Student: What is the target, and where does the binder sit?

Tutor: It is ferritin A from Bacteroidales, a member of a family of iron-storage proteins. The site is mostly helical, with some loop, and mixes hydrophobic and charged side chains. Every structure here is computed, as is every judgment of whether a change helps or hurts binding; nothing is measured.

Student: The target sequence is: MDKRIENAMNELINTEIWSTGLYLSLQVYFEDERLPILSSWLNSQAQDNMNKVYQMMNRICHDGGCVVINEMKRDTHEWTTPLNALNELLEHEQYISRQVNTFLILCWNVSMSFHSFISGLYADRIYVSTAFMELLRILAKENERKLPYF

The starting binder, a 66-residue minibinder, is: MSRKERLAQWAAELLVELLRRRDPESVEEGIDILEERKEPIKEAVDIDDEEFEDLIDRVRDRLEED

In silico complex, binder last:
């Protein structure tokens, strides 16, 4: 297995594990804030994140590489408003998108087999997550005075 | 079943949840909030005018259930 791809895929695996923890924390927060649709969406995304982790781990193992799971630092995130939580969610989604795009460029230059694998794994996320995040941005961008608890 | 159909359902559910939190004085005030943002919403969900009117109808029906 190409070492550059192995390293980048392990980085993406660890990002997705961290993302799962973030999304689970956010879903609890939004449930407490009486936003069950956002909470349910984040629960679904956390499960999808872990499904991607398992598929990448399996691919590394089949190609003779080694999976590396990093130490995860405790996240004691406390959001003051639902808008602050939404902004952090949005920033994180943008971070993942950049990491995936960077990895796809590496795969394009090194191995079309891995490029196809990663493209397929993230295809639904790009379409659905982008649309969902834009809807949140459109409505959550409203003046907080007009959204007393949002 | 399709990914696009699931997104349309999620969009309606999300819009209803967000509109309820804004506490509009009437269902029509809530719909006006969406109509004022018609073009950004159409772009975000990748829908045309007819599909937008369907979305509005679904949101209206859900708001009237309250």
């Amino acid at each position: 297995m190409d070492k550059r791809i192995e390293n980048a895929m392990n980085e993406l695996i660890n990002t997705e594990i961290w993302s799962t923890g973030l999304y689970l924390s956010l879903q609890v927060y939004f449930e407490d804030e009486r936003l069950p649709i956002l909470s349910s969406w984040l629960n679904s995304q956390a499960q999808d994140n872990m499904n991607k982790v398992y598929q990448m781990m399996n691919r590394i193992c089949h190609d003779g590489g080694c999976v590396v799971i990093n130490e995860m630092k405790r996240d004691t995130h406390e959001w003051t408003t639902p808008l602050n939580a939404l902004n952090e969610l949005l920033e994180h989604e943008q971070y993942i998108s950049r990491q995936v795009n960077t990895f796809l460029i590496l795969c394009w230059n090194v191995s079309m087999s891995f490029h196809s694998f990663i493209s397929g794994l993230y295809a639904d996320r790009i379409y659905v997550s982008t649309a969902f995040m834009e809807l949140l941005r459109i409505l959550a961008k409203e003046n907080e005075r007009k959204l007393p608890y949002f | 079943m399709s990914r696009k159909e699931r997104l349309a359902q999620w969009a309606a559910e999300l819009l209803v949840e967000l509109l309820r939190r804004r506490d509009p004085e009437s269902v029509e005030e809530g719909i006006d909030i969406l109509e004022e943002r018609k073009e950004p919403i159409k772009e975000a969900v990748d829908i045309d005018d007819e599909e937008f009117e369907d979305l509005i109808d679904r949101v209206r029906d859900r708001l009237e259930e309250d």

I begin with R3Q and W10Y in the binder's first helix. Arg3 forms a salt bridge with target Asp124, and Trp10 lies against target Ile37, Ser40, Trp41 and Phe132. What happens?

Tutor: Predicted affinity falls sharply, and the variant has no reliable placement on the target. Glutamine lacks the charge and tyrosine has a smaller ring, so either could be responsible. The starting design remains the parent, the best so far, on which each variant is built.

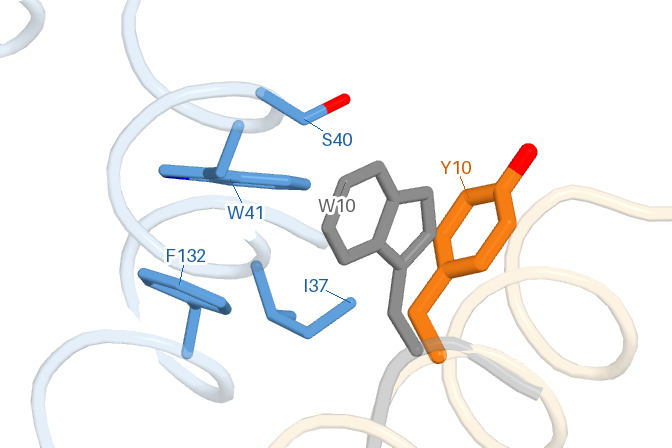
W10Y is shown in the parent's pose by target Ile37, Ser40, Trp41 and Phe132, with the old side chain gray, the new one orange and target residues blue. Only one of the repeated predictions is pictured each time, with dashes for its possible hydrogen bonds; a bond that most other predictions lack is treated as absent in the text.

Student: What about V45L? Val45, in the binder's second helix, touches target Leu135.

Tutor: It is predicted to be advantageous and becomes the parent. Leu45 only grazes target Ala131 and Leu135, while binder Arg22 gains a hydrogen bond to the backbone of target Leu139. A longer hydrophobic side chain may seat the helix differently, but the local contacts hardly explain the gain.

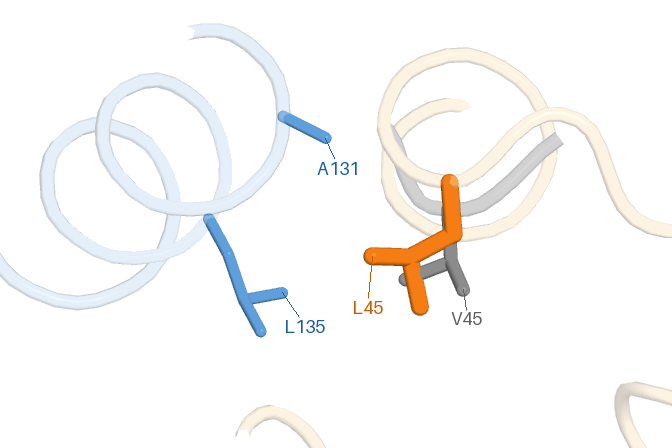
V45L is shown beside target Ala131 and Leu135.

Student: Next come P40E and I41L, also in the second helix. Pro40 rests on target Ile138, and Ile41 on target Leu135.

Tutor: This variant is predicted to bind much worse, so the parent stays. Leu41 still meets target Leu135, but Glu40 makes only slight contact with target Ile138. A carboxylate is probably a poor partner for that hydrophobic side chain, though the altered shape at position 41 could matter too.

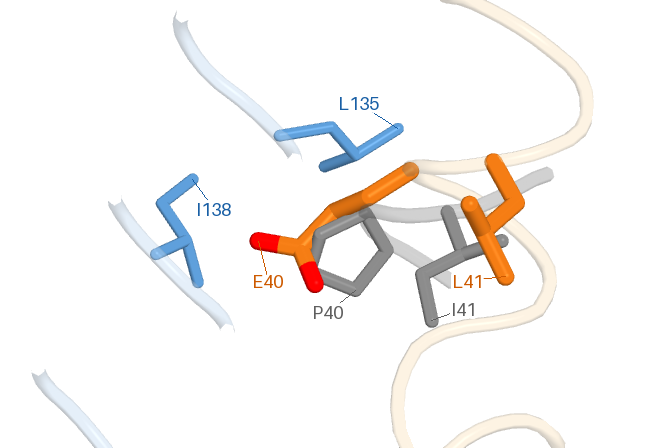
P40E and I41L are shown with target Leu135 and Ile138.

Student: And L14M? Leu14, in the binder's first helix, sits against target Phe132, Leu135 and Leu136.

Tutor: The change is predicted to be severely damaging, with no dependable bound structure, and is dropped. Methionine is hydrophobic too, but unbranched and more flexible, which suggests that this patch needs a particular shape.

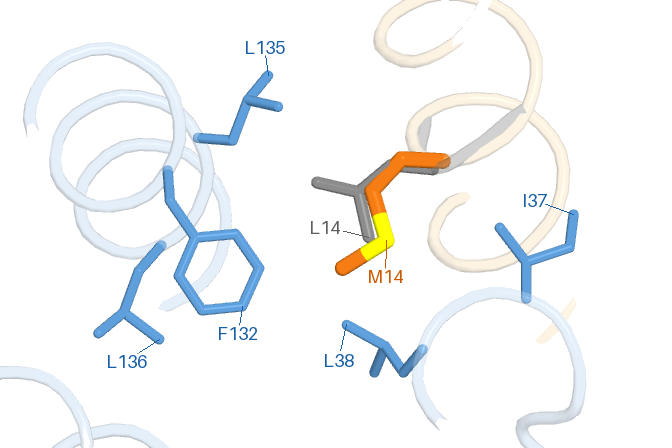
L14M is shown among target Ile37, Leu38, Phe132, Leu135 and Leu136.

Student: How about E29Q with E43R? Both glutamates are in the binder's second helix, and neither has a lasting contact with the target.

Tutor: Predicted affinity rises greatly, and both changes enter the parent. Neither new residue holds a contact either. Elsewhere, binder Leu7 gains target Phe132, binder Leu18 trades target Leu139 for Tyr149, and binder Arg21 loses its salt bridge to target Glu33 but gains a hydrogen bond to the Arg34 backbone. A less negative binder may suit the target's nearby acidic residues, or the helix may settle differently. The effect looks indirect, and neither change can be credited alone.

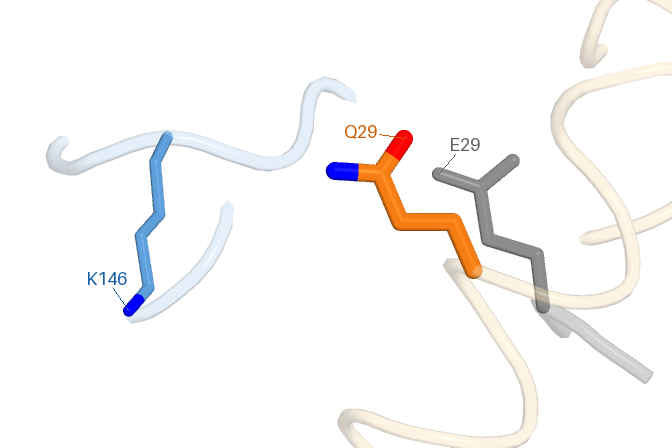
E29Q is shown with target Lys146.

Student: Now L15M and R21Y, in the first helix. Leu15 touches target Leu139. Arg21 lies against target Leu35 and hydrogen-bonds to the backbone of target Glu33 and Arg34.

Tutor: Predicted affinity is far lower, and neither is kept. Met15 meets target Leu135 instead, and Tyr21 touches target Leu35 and Pro82 without the backbone bonds. Losing those bonds may be costly, but so may the altered packing at position 15.

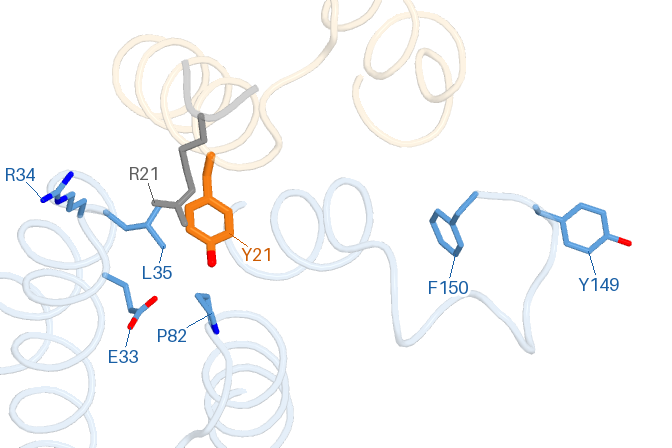
R21Y is shown with target Glu33, Arg34, Leu35, Pro82, Tyr149 and Phe150.

Student: Suppose R21Y is paired with Q9S? Binder Gln9, in the same helix, has no persistent target contact.

Tutor: That pair is predicted to bind far worse, leaving the parent unchanged. Ser9 stays out of contact, while Tyr21 hydrogen-bonds to target Glu33 and touches Leu35 and Pro82. The binder shifts, and its Leu7 and Trp10 both lose target Phe132. Suspicion falls on the shared R21Y, although serine could also weaken the helix.

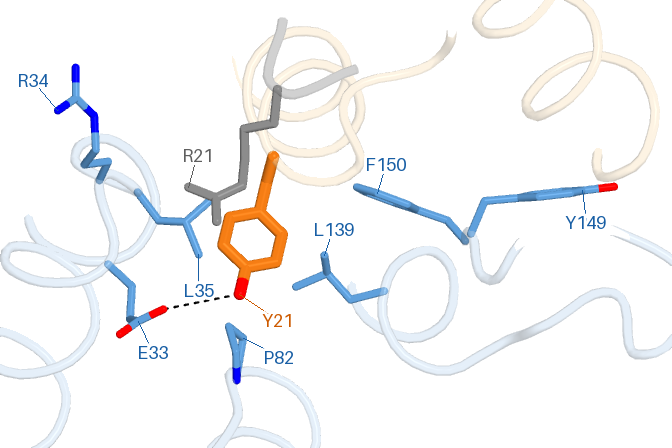
R21Y is shown near target Glu33, Arg34, Leu35, Pro82, Leu139, Tyr149 and Phe150.

Student: What does E17Q do? Glu17, in the binder's first helix, lies along target Leu35, Pro36 and Ile37 and hydrogen-bonds to the backbone of target Ile37 and Leu38.

Tutor: Predicted affinity is higher, so Gln17 joins the parent. It keeps the same packing and the bond to target Ile37, though not the one to Leu38. A neutral amide probably costs less to bury among hydrophobic residues than a carboxylate, which could outweigh the lost bond.

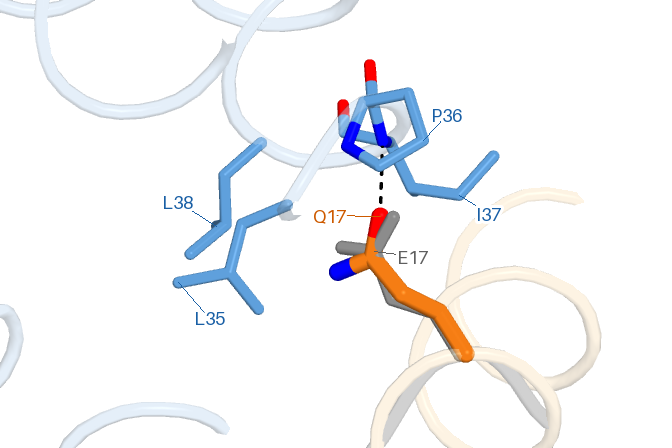
E17Q is shown against target Leu35, Pro36, Ile37 and Leu38.

Student: Take E36F and L45Y, in the second helix. Glu36 makes a salt bridge with target Lys146, and Leu45 contacts target Leu135.

Tutor: Together they are predicted to be highly damaging and are discarded. No trustworthy complex emerges. Phenylalanine cannot replace the ion pair and tyrosine may be too bulky at position 45, but their effects cannot be separated.

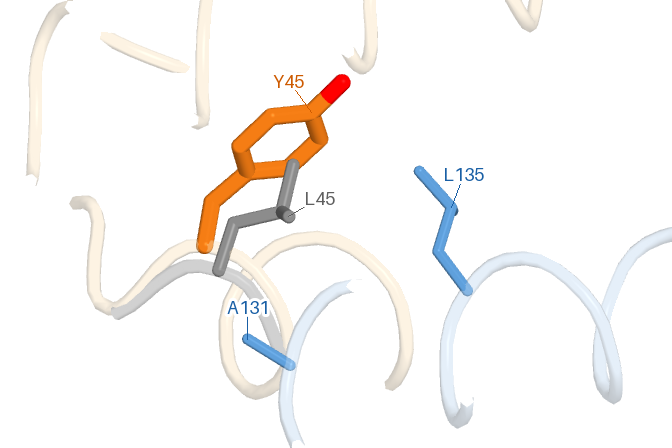
L45Y is shown beside target Ala131 and Leu135.

Student: And R22Y with L45R? Arg22, in the binder's loop, touches target Leu147 and hydrogen-bonds to the backbone of target Pro148. Leu45 still contacts target Leu135.

Tutor: Predicted affinity falls a long way, and the parent stands. The binder's position is too uncertain to read contacts from. Tyrosine may miss the backbone bond, and arginine would bring a charge to a hydrophobic spot; either could account for the loss.

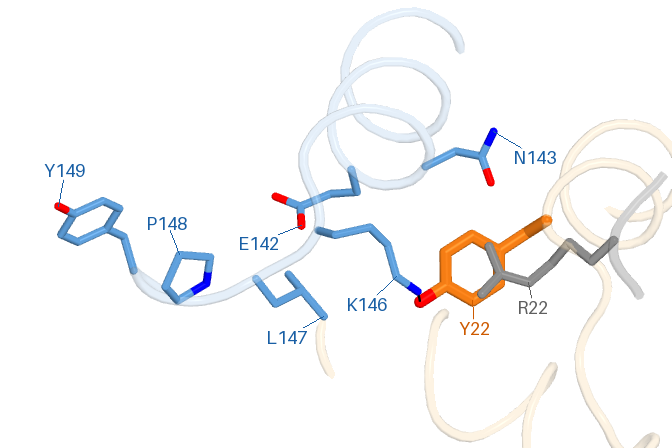
R22Y is shown with target Glu142, Asn143, Lys146, Leu147, Pro148 and Tyr149.

Student: What about R3W alone? In this parent, Arg3 lies against target Ala123, Tyr127 and Val128 and pairs with target Asp124.

Tutor: It is predicted to bind much worse and is set aside. Trp3 retains only target Val128, and binder Arg6 also loses its salt bridge to target Asp124. Arginine seems to suit this spot by offering both a long chain for packing and a charged tip.

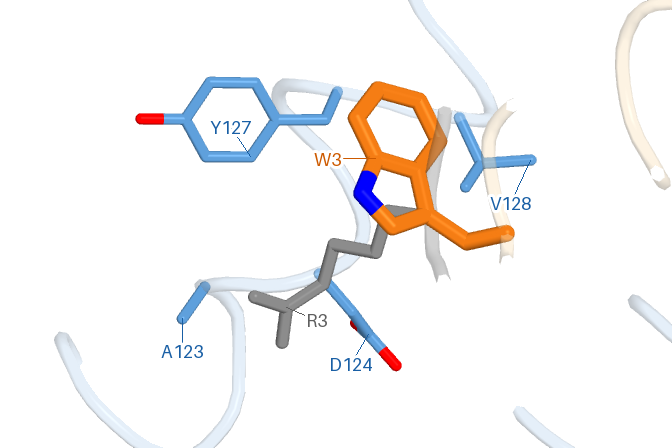
R3W is shown with target Ala123, Asp124, Tyr127 and Val128.

Student: Then L15I? The binder's Leu15 still touches target Leu139.

Tutor: Predicted affinity is much lower, so leucine stays. Ile15 contacts target Leu135 instead, as Met15 does, and binder Leu18 moves from target Tyr149 to Leu139. Leucine's particular reach and branching may keep these neighbors in register.

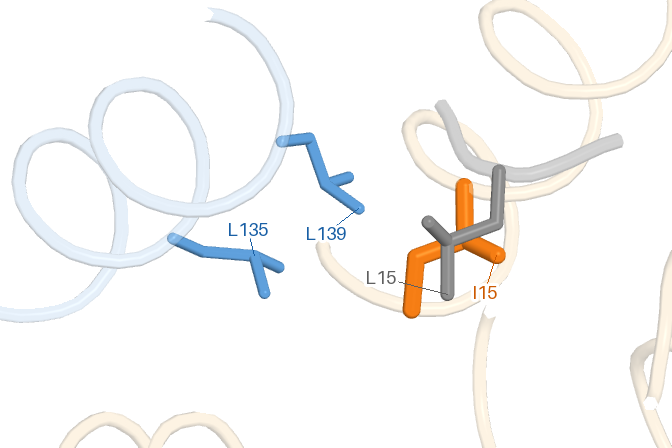
L15I is shown with target Leu135 and Leu139.

Student: Consider L7V and L18M, in the first helix. Leu7 meets target Val128, Ala131 and Phe132, and Leu18 meets target Tyr149 and Phe150.

Tutor: The pair is predicted to be strongly damaging and is not carried forward. Val7 loses target Phe132, probably because it is shorter. Met18 loses target Tyr149, as do binder Gly30 and Ile33. Both positions give up an aromatic partner, so the blame could lie with either.

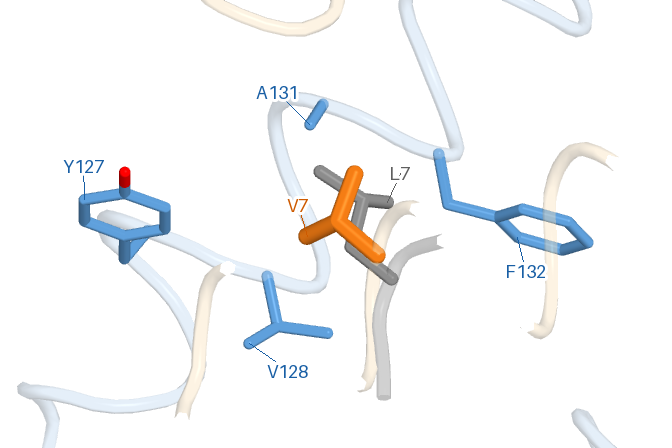
L7V is shown with target Tyr127, Val128, Ala131 and Phe132.

Student: What if only that Leu18, beside the target's Tyr149 and Phe150, changes, as L18H?

Tutor: Predicted affinity falls steeply, and the parent is retained. His18 leaves both aromatic rings for target Leu139, and the backbone of binder Gly30 loses its hydrogen bond to target Tyr149. A polar ring probably fits this loop less well than leucine's branched hydrocarbon.

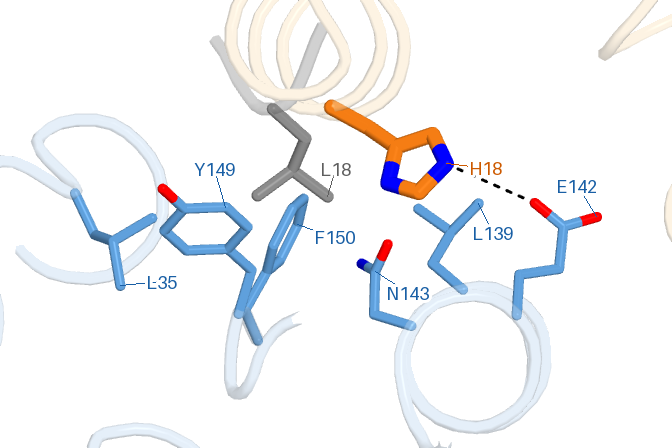
L18H is shown with target Leu35, Leu139, Glu142, Asn143, Tyr149 and Phe150.

Student: How do E13K and R21L fare? Glu13, in the first helix, touches target Ile37. Arg21 still lies on target Leu35 and bonds to the backbone of target Glu33 and Arg34.

Tutor: This variant is predicted to bind far worse and is rejected. Lys13 has no stable contact, and Leu21 moves to target Leu38 and Pro82. The binder shifts, and its Arg3 loses the salt bridge to target Asp124. Leucine's side chain cannot hydrogen-bond, which may free the helix to slide, though the charge reversal could contribute.

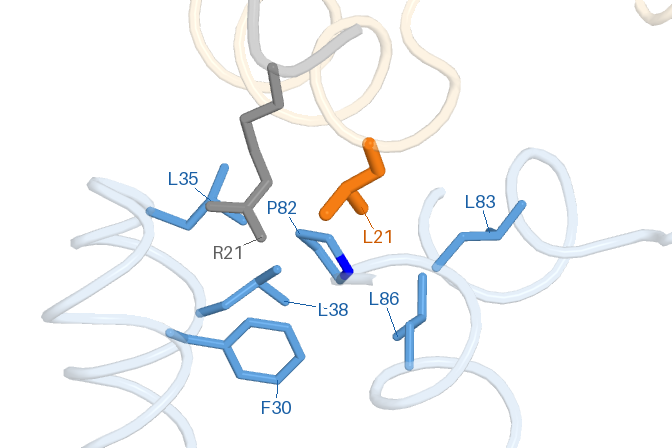
R21L is shown near target Phe30, Leu35, Leu38, Pro82, Leu83 and Leu86, with the parent laid onto the variant's pose.

Student: And L14F? Binder Leu14 now sits among target Leu38, Phe132 and Leu136.

Tutor: Predicted affinity is far lower, with no credible binding arrangement, so Leu14 stays. The rigid ring may be too large. Together with the methionine result, this suggests that hydrophobicity without leucine's shape is not enough.

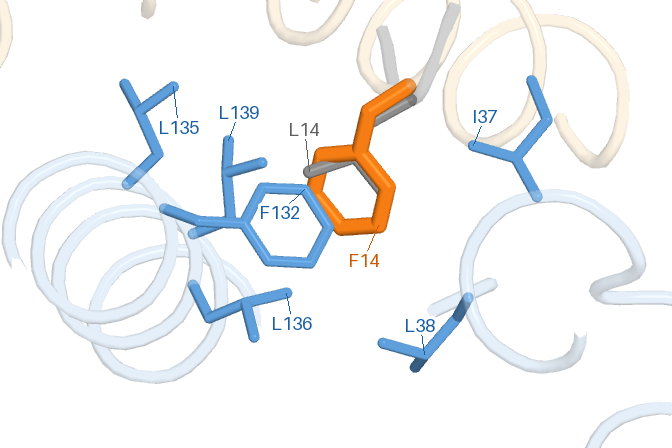
L14F is shown among target Ile37, Leu38, Phe132, Leu135, Leu136 and Leu139.

Student: Which design comes out best overall?

Tutor: The one carrying V45L, E29Q, E43R and E17Q. It is predicted to bind far better than the start, with a confidently modelled interface.

Its sequence is: MSRKERLAQWAAELLVQLLRRRDPESVEQGIDILEERKEPIKRALDIDDEEFEDLIDRVRDRLEED

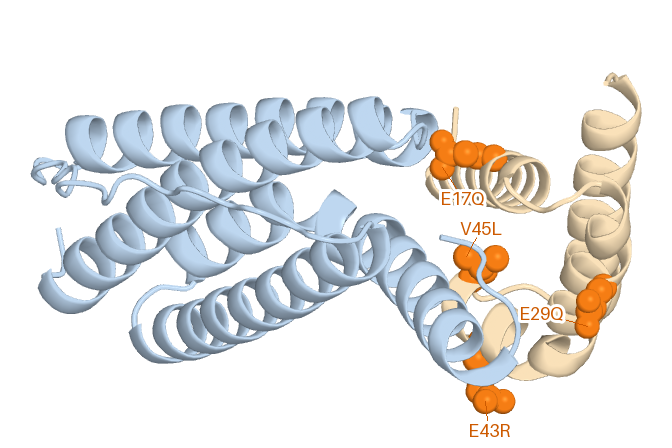
The final complex is shown with the target pale blue, the binder pale orange and side chains that differ from the start as orange spheres.

Student: So what does this target want from a binder?

Tutor: The predictions favor a closely fitted hydrophobic face on the first helix. Binder Leu7, Trp10 and Leu14 gather around target Phe132, binder Leu15 meets target Leu139, and binder Leu18 meets target Tyr149 and Phe150. On the second helix, Pro40, Ile41 and Leu45 cover target Ile138 and Leu135, with leucine preferred to valine at 45.

Around that face, they favor arginine at binder position 3, facing target Asp124, and neutral glutamine at 17, bonding to the target's Ile37 backbone. Binder Arg21 and Arg22 also bond to target backbone, and binder Glu36 pairs with target Lys146, though these are changed only alongside other residues. The Gln29 and Arg43 pair is favored without direct contact.

They argue against reshaping the binder's leucines at 14, 15 and 18, even conservatively at 14 and 15, and against a bulky aromatic at 3. More tentatively, they disfavor trading polar anchors for hydrophobic side chains or placing charges against the target's hydrophobic patch.